Engineer: A methionine on a helix of our target, deoxyribose-phosphate aldolase from Hydrogenothermaceae, lies against both helices of a 67-residue minibinder.

Target: MDLYLRKKIEHTNLKPDASKEDIKKTIDESIKYGFYGVCIPPCYVSYAKKLTKDTNIKIITVIGFPNGYNKIKTKLIEAMESYNDGADEIDIVWNISLFKSRQYEYVLEELKTIISYTKGITHKVIVETAYLTEEEKRKAVEIVIQSGAEYIKTSTGFALSGAKLGDVKLFKELSNGKIKIKASGGIRDFETALKFLEAGADKIGTSSGVKIIEDARKRNS

Starting binder: SREEAREARKKEQRKFYRKMQKILEKLANGEITPEEANEAMEKAWRELERAIERVNREEAERERREQ

Modelled complex:
Amino acid sequence: MDLYLRKKIEHTNLKPDASKEDIKKTIDESIKYGFYGVCIPPCYVSYAKKLTKDTNIKIITVIGFPNGYNKIKTKLIEAMESYNDGADEIDIVWNISLFKSRQYEYVLEELKTIISYTKGITHKVIVETAYLTEEEKRKAVEIVIQSGAEYIKTSTGFALSGAKLGDVKLFKELSNGKIKIKASGGIRDFETALKFLEAGADKIGTSSGVKIIEDARKRNS
Amino acid sequence: SREEAREARKKEQRKFYRKMQKILEKLANGEITPEEANEAMEKAWRELERAIERVNREEAERERREQ
């Protein structure tokens, strides 16, 4: 359980007011507990790369975060800088507003372009399920598959709600093995994390990785 | 190799950044107008796009030969 669980955790600090010391703490905890990776702001990718160079910890950052309505060249520059700085994975917030405006081809082409400029790393697309109807969630899976991204990711953590079990189950059903799922937003304890993994999530985005693992260890003792 | 392709993309990106820095420097010291800077930046973007497409195409062709 412990080994299985900690390799599903992307330990996260994306608070706007996180200091360099706060980011260092997130990185140090991830190394200590052997998490899959750290998810941190783009401005700390190079710093995180330095601190993790002798480890297997993945460096994950975010693009267009959290609102996604940045213009394509702005997102491209952010993605290229992260890629050049050594990011192993990028979580891209799709253009939520243009998706709600039914500009599906634009949203798809934006994702394809970002992925094309950053080939060789893992790409996840944050669709922000809190803003989507059920039918839009189905369309989201279709777009993300077509984009070539490896993952669909539920939430930024900055909307009114985060991951929901029903959405992960829906994404799992619709993926049909073609994409993986990252659940994030509001996952703060072991029982909740386990439920999302059982629902079909392949990764958990959480700032509570230490608590989750400590809870798991106590229950297995 | 995939590692060679990633390094080639990084090299093209660094070249692009150097071009953008030079354009912005010339604009700041009055050597070019805002319109000339915009044209130069658009040209730099097109050159980067073509370079990335080339690297990705060459990688894809190599992968097909290797299975």
């Amino acid at each position: 359980m412990d080994l299985y669980l900690r390799k599903k955790i992307e330990h996260t600090n994306l608070k706007p007011d996180a200091s360099k010391e706060d980011i260092k703490k997130t990185i140090d905890e991830s190394i200590k507990y052997g998490f899959y990776g750290v998810c941190i702001p783009p401005c700390y990718v190079s710093y995180a790369k330095k601190l993790t160079k002798d480890t297997n910890i993945k460096i994950i950052t975010v693009i267009g975060f959290p609102n996604g309505y940045n213009k394509i060249k702005t997102k491209l520059i952010e993605a290229m800088e992260s890629y050049n700085d050594g990011a192993d994975e990028i979580d891209i917030v799709w253009n939520i507003s243009l998706f709600k405006s039914r500009q599906y081809e634009y949203v798809l082409e934006e994702l394809k372009t970002i992925i094309s400029y950053t080939k060789g790393i893992t790409h996840k697309v944050i669709v922000e399920t809190a803003y989507l109807t059920e039918e839009e969630k189905r369309k989201a899976v279709e777009i993300v598959i077509q984009s070539g991204a490896e993952y669909i990711k539920t939430s930024t953590g900055f909307a009114l709600s985060g991951a929901k079990l029903g959405d992960v189950k829906l994404f799992k059903e619709l993926s049909n093995g073609k994409i993986k799922i990252k659940a994030s937003g509001g996952i703060r304890d072991f029982e909740t994390a386990l439920k999302f993994l059982e629902a079909g999530a392949d990764k958990i985005g959480t700032s509570s990785g230490v608590k989750i693992i400590e809870d798991a260890r106590k229950r297995n003792s | 190799s995939r590692e060679e392709a990633r390094e080639a993309r990084k090299k093209e990106q660094r070249k692009f950044y150097r071009k953008m820095q030079k354009i912005l420097e010339k604009l700041a010291n009055g050597e070019i107008t805002p319109e000339e800077a915009n044209e130069a930046m658009e040209k730099a973007w097109r050159e980067l796009e073509r370079a990335i497409e080339r690297v990705n195409r060459e990688e894809a062709e190599r992968e097909r030969r290797e299975q």

Analyst: That is Met80. Residues we mention from 73 upward are the target's, and lower numbers are the binder's. All structures and outcomes here are computed predictions about the interface, not measurements.

Engineer: Binder Gln13, in the first helix, rests on Met80 and hydrogen-bonds to the Tyr117 backbone. Where does Gln13→Met land relative to the start?

Analyst: On par in the predictions, so the start remains the current lead. Methionine touches Met80 and Tyr83, perhaps offsetting the lost hydrogen bond with nonpolar contact.

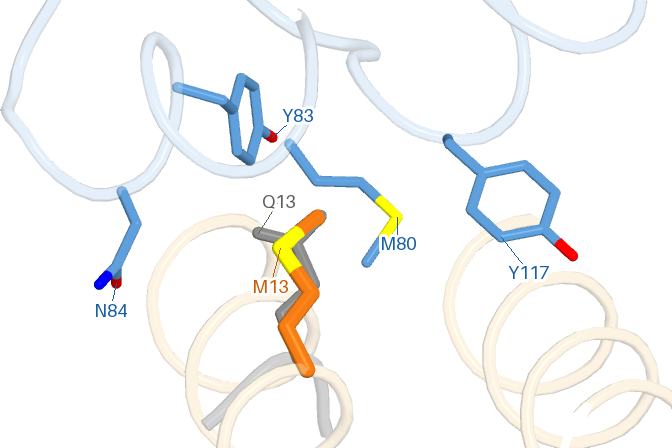
Gln13→Met, old side chain gray and new orange, with target Met80, Tyr83, Asn84 and Tyr117 in blue. Each close-up shows one of several predicted models, with close polar atoms joined by dashes; the text follows the consensus of the predictions, so the two can differ.

Engineer: Assess whether Gln13→Leu, replacing that same glutamine, damages binding.

Analyst: It does; predicted binding suffers. The variant has no reliable pose, so the cause is unclear, but nonpolar character alone seems insufficient here.

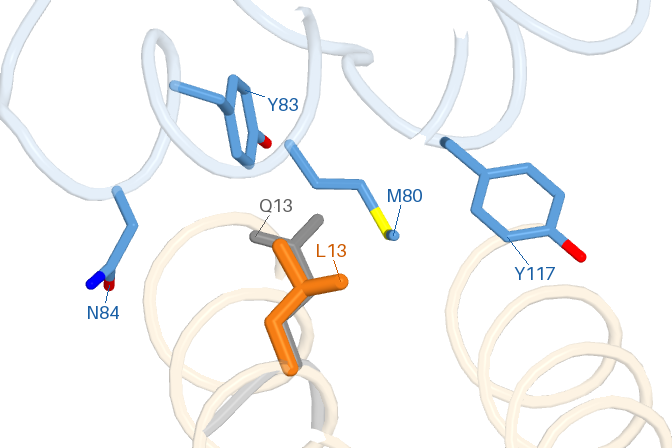
Gln13→Leu laid onto the earlier pose, beside target Met80, Tyr83, Asn84 and Tyr117.

Engineer: Trp45, in the second helix, lies across target Lys73, Leu76, Ile77 and Met80. Is binding impaired by Trp45→Val?

Analyst: Yes, it is predicted to be impaired. No convincing placement emerges, probably because valine is too small to cover the largely nonpolar patch under the indole ring.

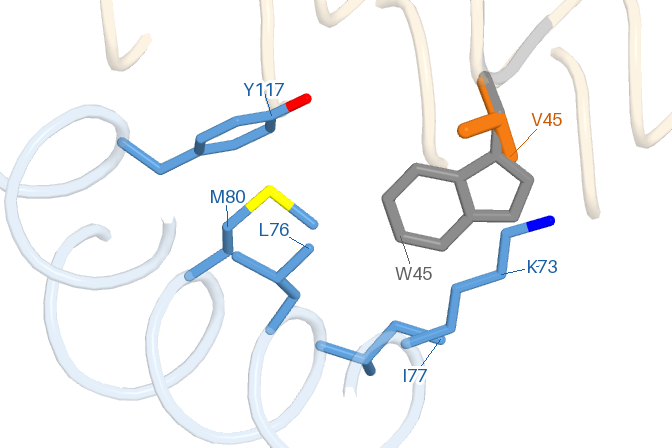
Trp45→Val laid onto the earlier pose, beside target Lys73, Leu76, Ile77 and Met80.

Engineer: Arg6, early in the first helix, touches Tyr83 and hydrogen-bonds to the Ala87 backbone. Where does Arg6→Asn land?

Analyst: Level with the current lead in predicted binding, and it isn't kept. Asparagine only grazes Tyr83, Lys119 and Gly120, suggesting that arginine's contacts here are dispensable.

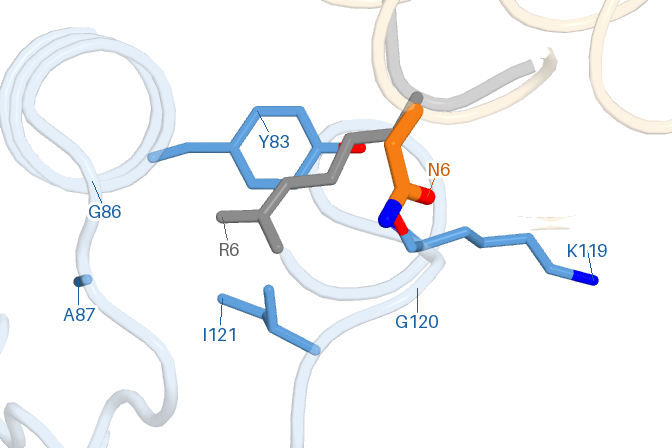
Arg6→Asn with target Tyr83, Ala87, Lys119 and Gly120.

Engineer: Ile52, in the second helix, sits against target Tyr117. Assess whether Ile52→Phe damages binding.

Analyst: It does; modelled binding weakens. The pose becomes uncertain, and the larger, rigid ring may fit poorly against Tyr117.

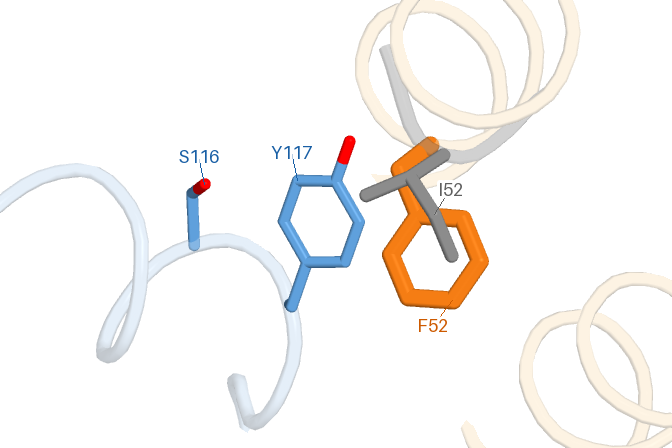
Ile52→Phe with target Ser116 and Tyr117.

Engineer: Tyr17, in the first helix, leans on target Glu81 and hydrogen-bonds to its backbone. Is binding impaired by Tyr17→Leu?

Analyst: Not at all; predicted binding is enhanced, and this becomes the current lead. Leucine makes no lasting target contact, and binder Asn56 loses a hydrogen bond to Ser116, so contacts don't explain the gain. Leucine's preference for helices might contribute.

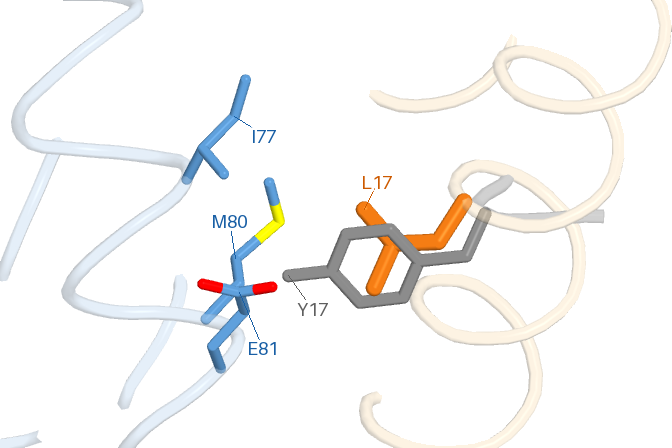
Tyr17→Leu with target Ile77, Met80 and Glu81.

Engineer: Arg9, in the first helix, hydrogen-bonds to Tyr83 and the Lys119 backbone while lying along that lysine. Where does Arg9→His land?

Analyst: Far below the current lead in the predictions, with no dependable pose. Histidine probably lacks the reach to reproduce arginine's hydrogen bonds.

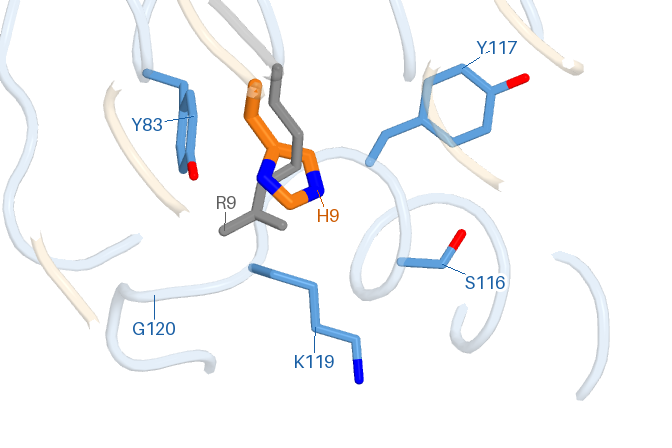
Arg9→His with target Tyr83 and Lys119.

Engineer: Leu48, in the second helix, nestles against Met80 and Tyr117. Assess whether Leu48→Tyr damages binding.

Analyst: It does; predicted binding suffers badly. The binder can't be placed with confidence. A bulky ring with a polar hydroxyl likely crowds a space suited to leucine.

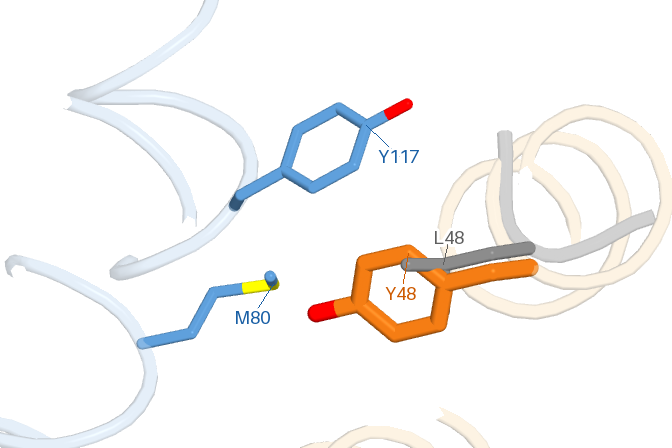
Leu48→Tyr with target Met80 and Tyr117.

Engineer: Met41, also in the second helix, has no consistent target contact. Is binding impaired by Met41→Glu?

Analyst: No, computed binding is enhanced, and the change joins Leu17 in the current lead. Glutamate has no steady partner either, leaving the gain unexplained by contacts. A charged side chain may simply suit a position outside the interface.

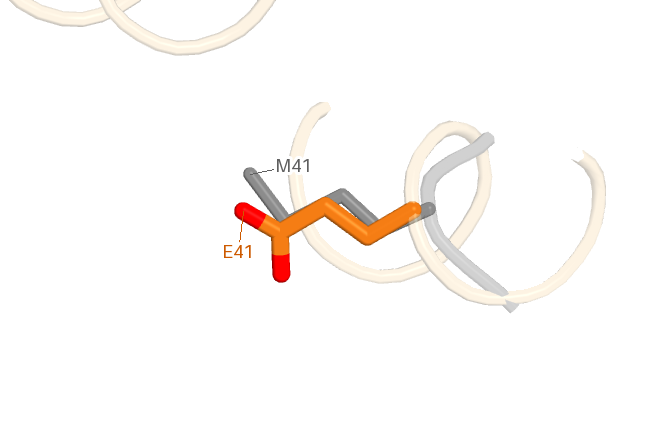
Met41→Glu, with no target residue close enough to draw.

Engineer: Arg14, in the first helix, hydrogen-bonds to target Asn84. Where does Arg14→Asn land?

Analyst: Below the current lead, as modelled. Asparagine keeps that bond, but binder Gln13 loses its own to Asn84, and Lys10 leaves Tyr83. Arg6 gains a bond to the Tyr83 backbone and Glu42 a salt bridge to Lys73, apparently without making up the difference.

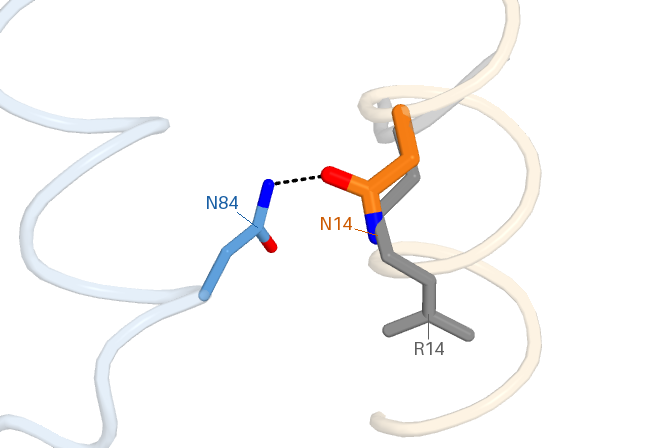
Arg14→Asn with target Asn84.

Engineer: In the current lead, Gln13 touches Met80 and Tyr83 and hydrogen-bonds to Asn84 and the Tyr117 backbone. Assess whether Gln13→Ile damages binding.

Analyst: It doesn't; predicted binding improves, and the change is carried forward. Isoleucine fits against Met80, Tyr83 and Asn84. The binder's Lys10 backbone gains a hydrogen bond to Asn84, while Arg14 loses one. Since methionine was neutral and leucine worse, branching near the backbone may matter, although those variants came from an earlier lead.

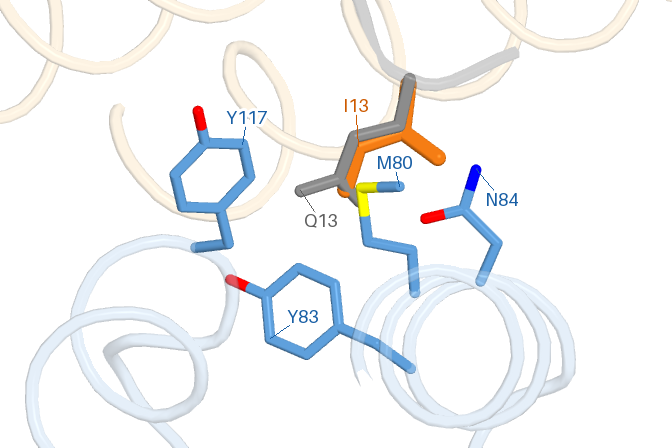
Gln13→Ile with target Met80, Tyr83, Asn84 and Tyr117.

Engineer: With Ile13 in place, Arg9 touches and hydrogen-bonds to both Tyr83 and Lys119. Is binding impaired by Arg9→His in this setting?

Analyst: Yes, severely, the predictions say. Histidine touches Tyr83, Tyr117 and Lys119 but bonds to the Ser116 backbone instead. Asn84 loses its contact with Ile13 and its bond to the Lys10 backbone. Gains elsewhere, including a salt bridge from Arg6 to Asp88, seem unable to replace arginine's link between Tyr83 and the target loop.

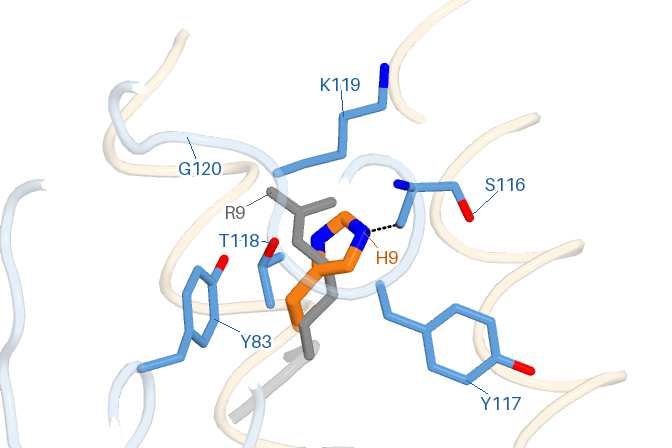
Arg9→His with target Tyr83, Ser116, Tyr117 and Lys119.

Engineer: Glu7, in the first helix, has no regular partner on the target. Where does Glu7→Gln land?

Analyst: On par in predicted binding, so the current lead stands. Glutamine finds no partner either, and this charge appears to matter little.

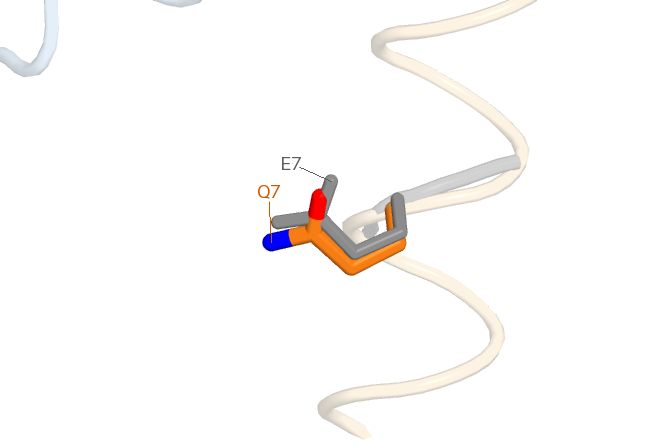
Glu7→Gln, with no target residue near enough to show.

Engineer: Arg6 now just rests on Tyr83. Assess whether Arg6→Met damages binding.

Analyst: It doesn't; modelled binding improves, making this the current lead. Methionine contacts both Tyr83 and Gly120. Its flexible nonpolar chain may settle onto a surface that the shorter, polar asparagine only brushed.

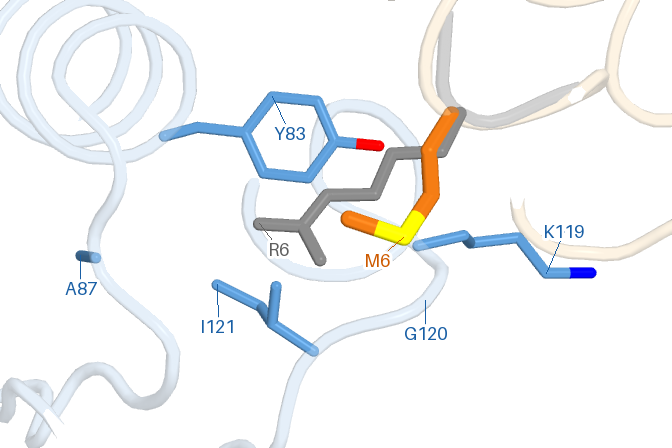
Arg6→Met with target Tyr83 and Gly120.

Engineer: Glu66, at the end of the second helix, makes no sustained target contact. Is binding impaired by Glu66→Ala?

Analyst: No, it's predicted to be preserved, though the change isn't adopted. Alanine also stays clear of the target, which probably explains the tolerance.

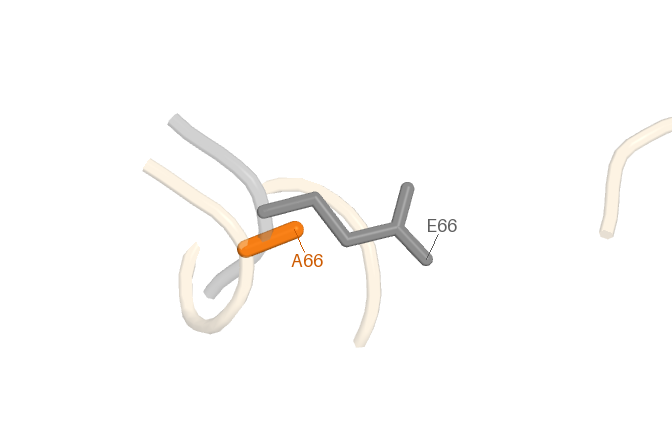
Glu66→Ala, with no target residue within drawing range.

Engineer: Glu42, in the same helix, lacks a stable target contact in the current lead. Where does Glu42→Asp land?

Analyst: About level in the predictions, so glutamate stays. Aspartate keeps the charge and likewise holds no contact, so presumably little changes at the interface.

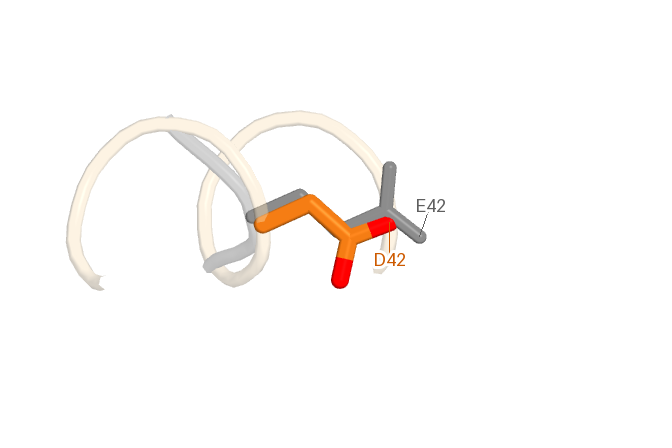
Glu42→Asp, with no target residue close enough to appear.

Engineer: Arg9 still bridges Tyr83 and the Lys119 backbone. Assess whether Arg9→Glu damages binding.

Analyst: It does; predicted binding falls sharply. Glutamate bonds to Tyr83 and the Lys119 and Gly120 backbones, but binder Met6 leaves Tyr83 and Lys10 loses its hold on Asn84. The shorter, acidic side chain may make its bonds at the expense of the helix's fit.

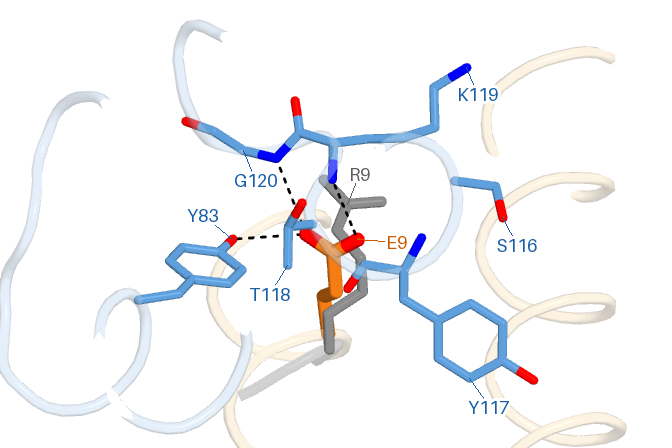
Arg9→Glu with target Tyr83, Thr118, Lys119 and Gly120.

Engineer: Ile52 still lies against Tyr117. Is binding impaired by Ile52→Glu?

Analyst: Yes, a large loss is predicted. Glutamate still touches Tyr117, but Arg9 loses its bonds to Tyr83 and Lys119 and sits near that lysine's like charge. Asn56 also loses its bond to the Ser116 backbone. The new acid may draw Arg9 out of place; taken with the phenylalanine variant, this suggests position 52 needs a compact nonpolar residue.

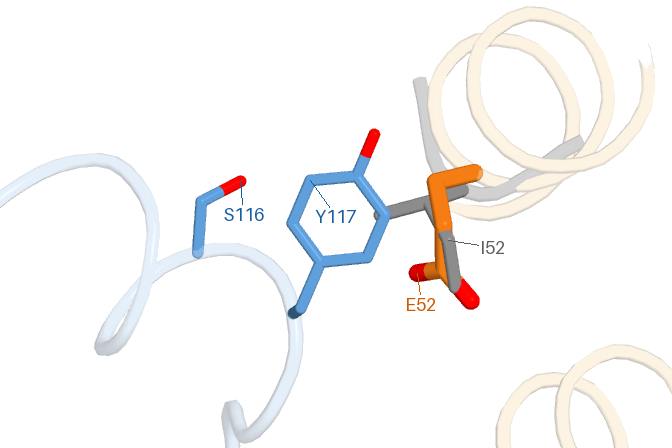
Ile52→Glu with target Ser116 and Tyr117.

Engineer: Which design is best overall?

Analyst: The one carrying Arg6→Met + Gln13→Ile + Tyr17→Leu + Met41→Glu. Its predicted binding is far better than the start's, and its interface is modelled with confidence.

Final binder: SREEAMEARKKEIRKFLRKMQKILEKLANGEITPEEANEAEEKAWRELERAIERVNREEAERERREQ

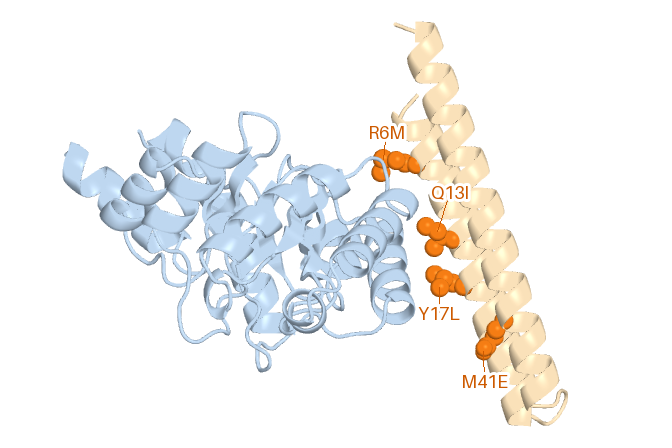
The final complex, target pale blue and binder pale orange, with side chains that differ from the start as orange spheres.

Engineer: What does this target want from a binder?

Analyst: The predictions favor closely fitted nonpolar side chains around target Met80 and Tyr117: a broad ring at binder Trp45, and branched aliphatic residues at Ile13, Leu48 and Ile52. Beside target Tyr83 and the Lys119 loop, they favor a flexible nonpolar Met6 and the long, hydrogen-bonding Arg9. Binder Arg2, Lys10, Phe16 and Asn56 also make contact, though no variant tests them. Outside the steady contacts, Arg14, Leu17 and Glu41 are preferred, for less certain reasons.

They disfavor shrinking Trp45, aromatic bulk at 48 or 52, an acid at 52, leucine at 13, and histidine or glutamate at 9. Extra hydrogen bonds appear to be worth little when the neighboring packing is lost.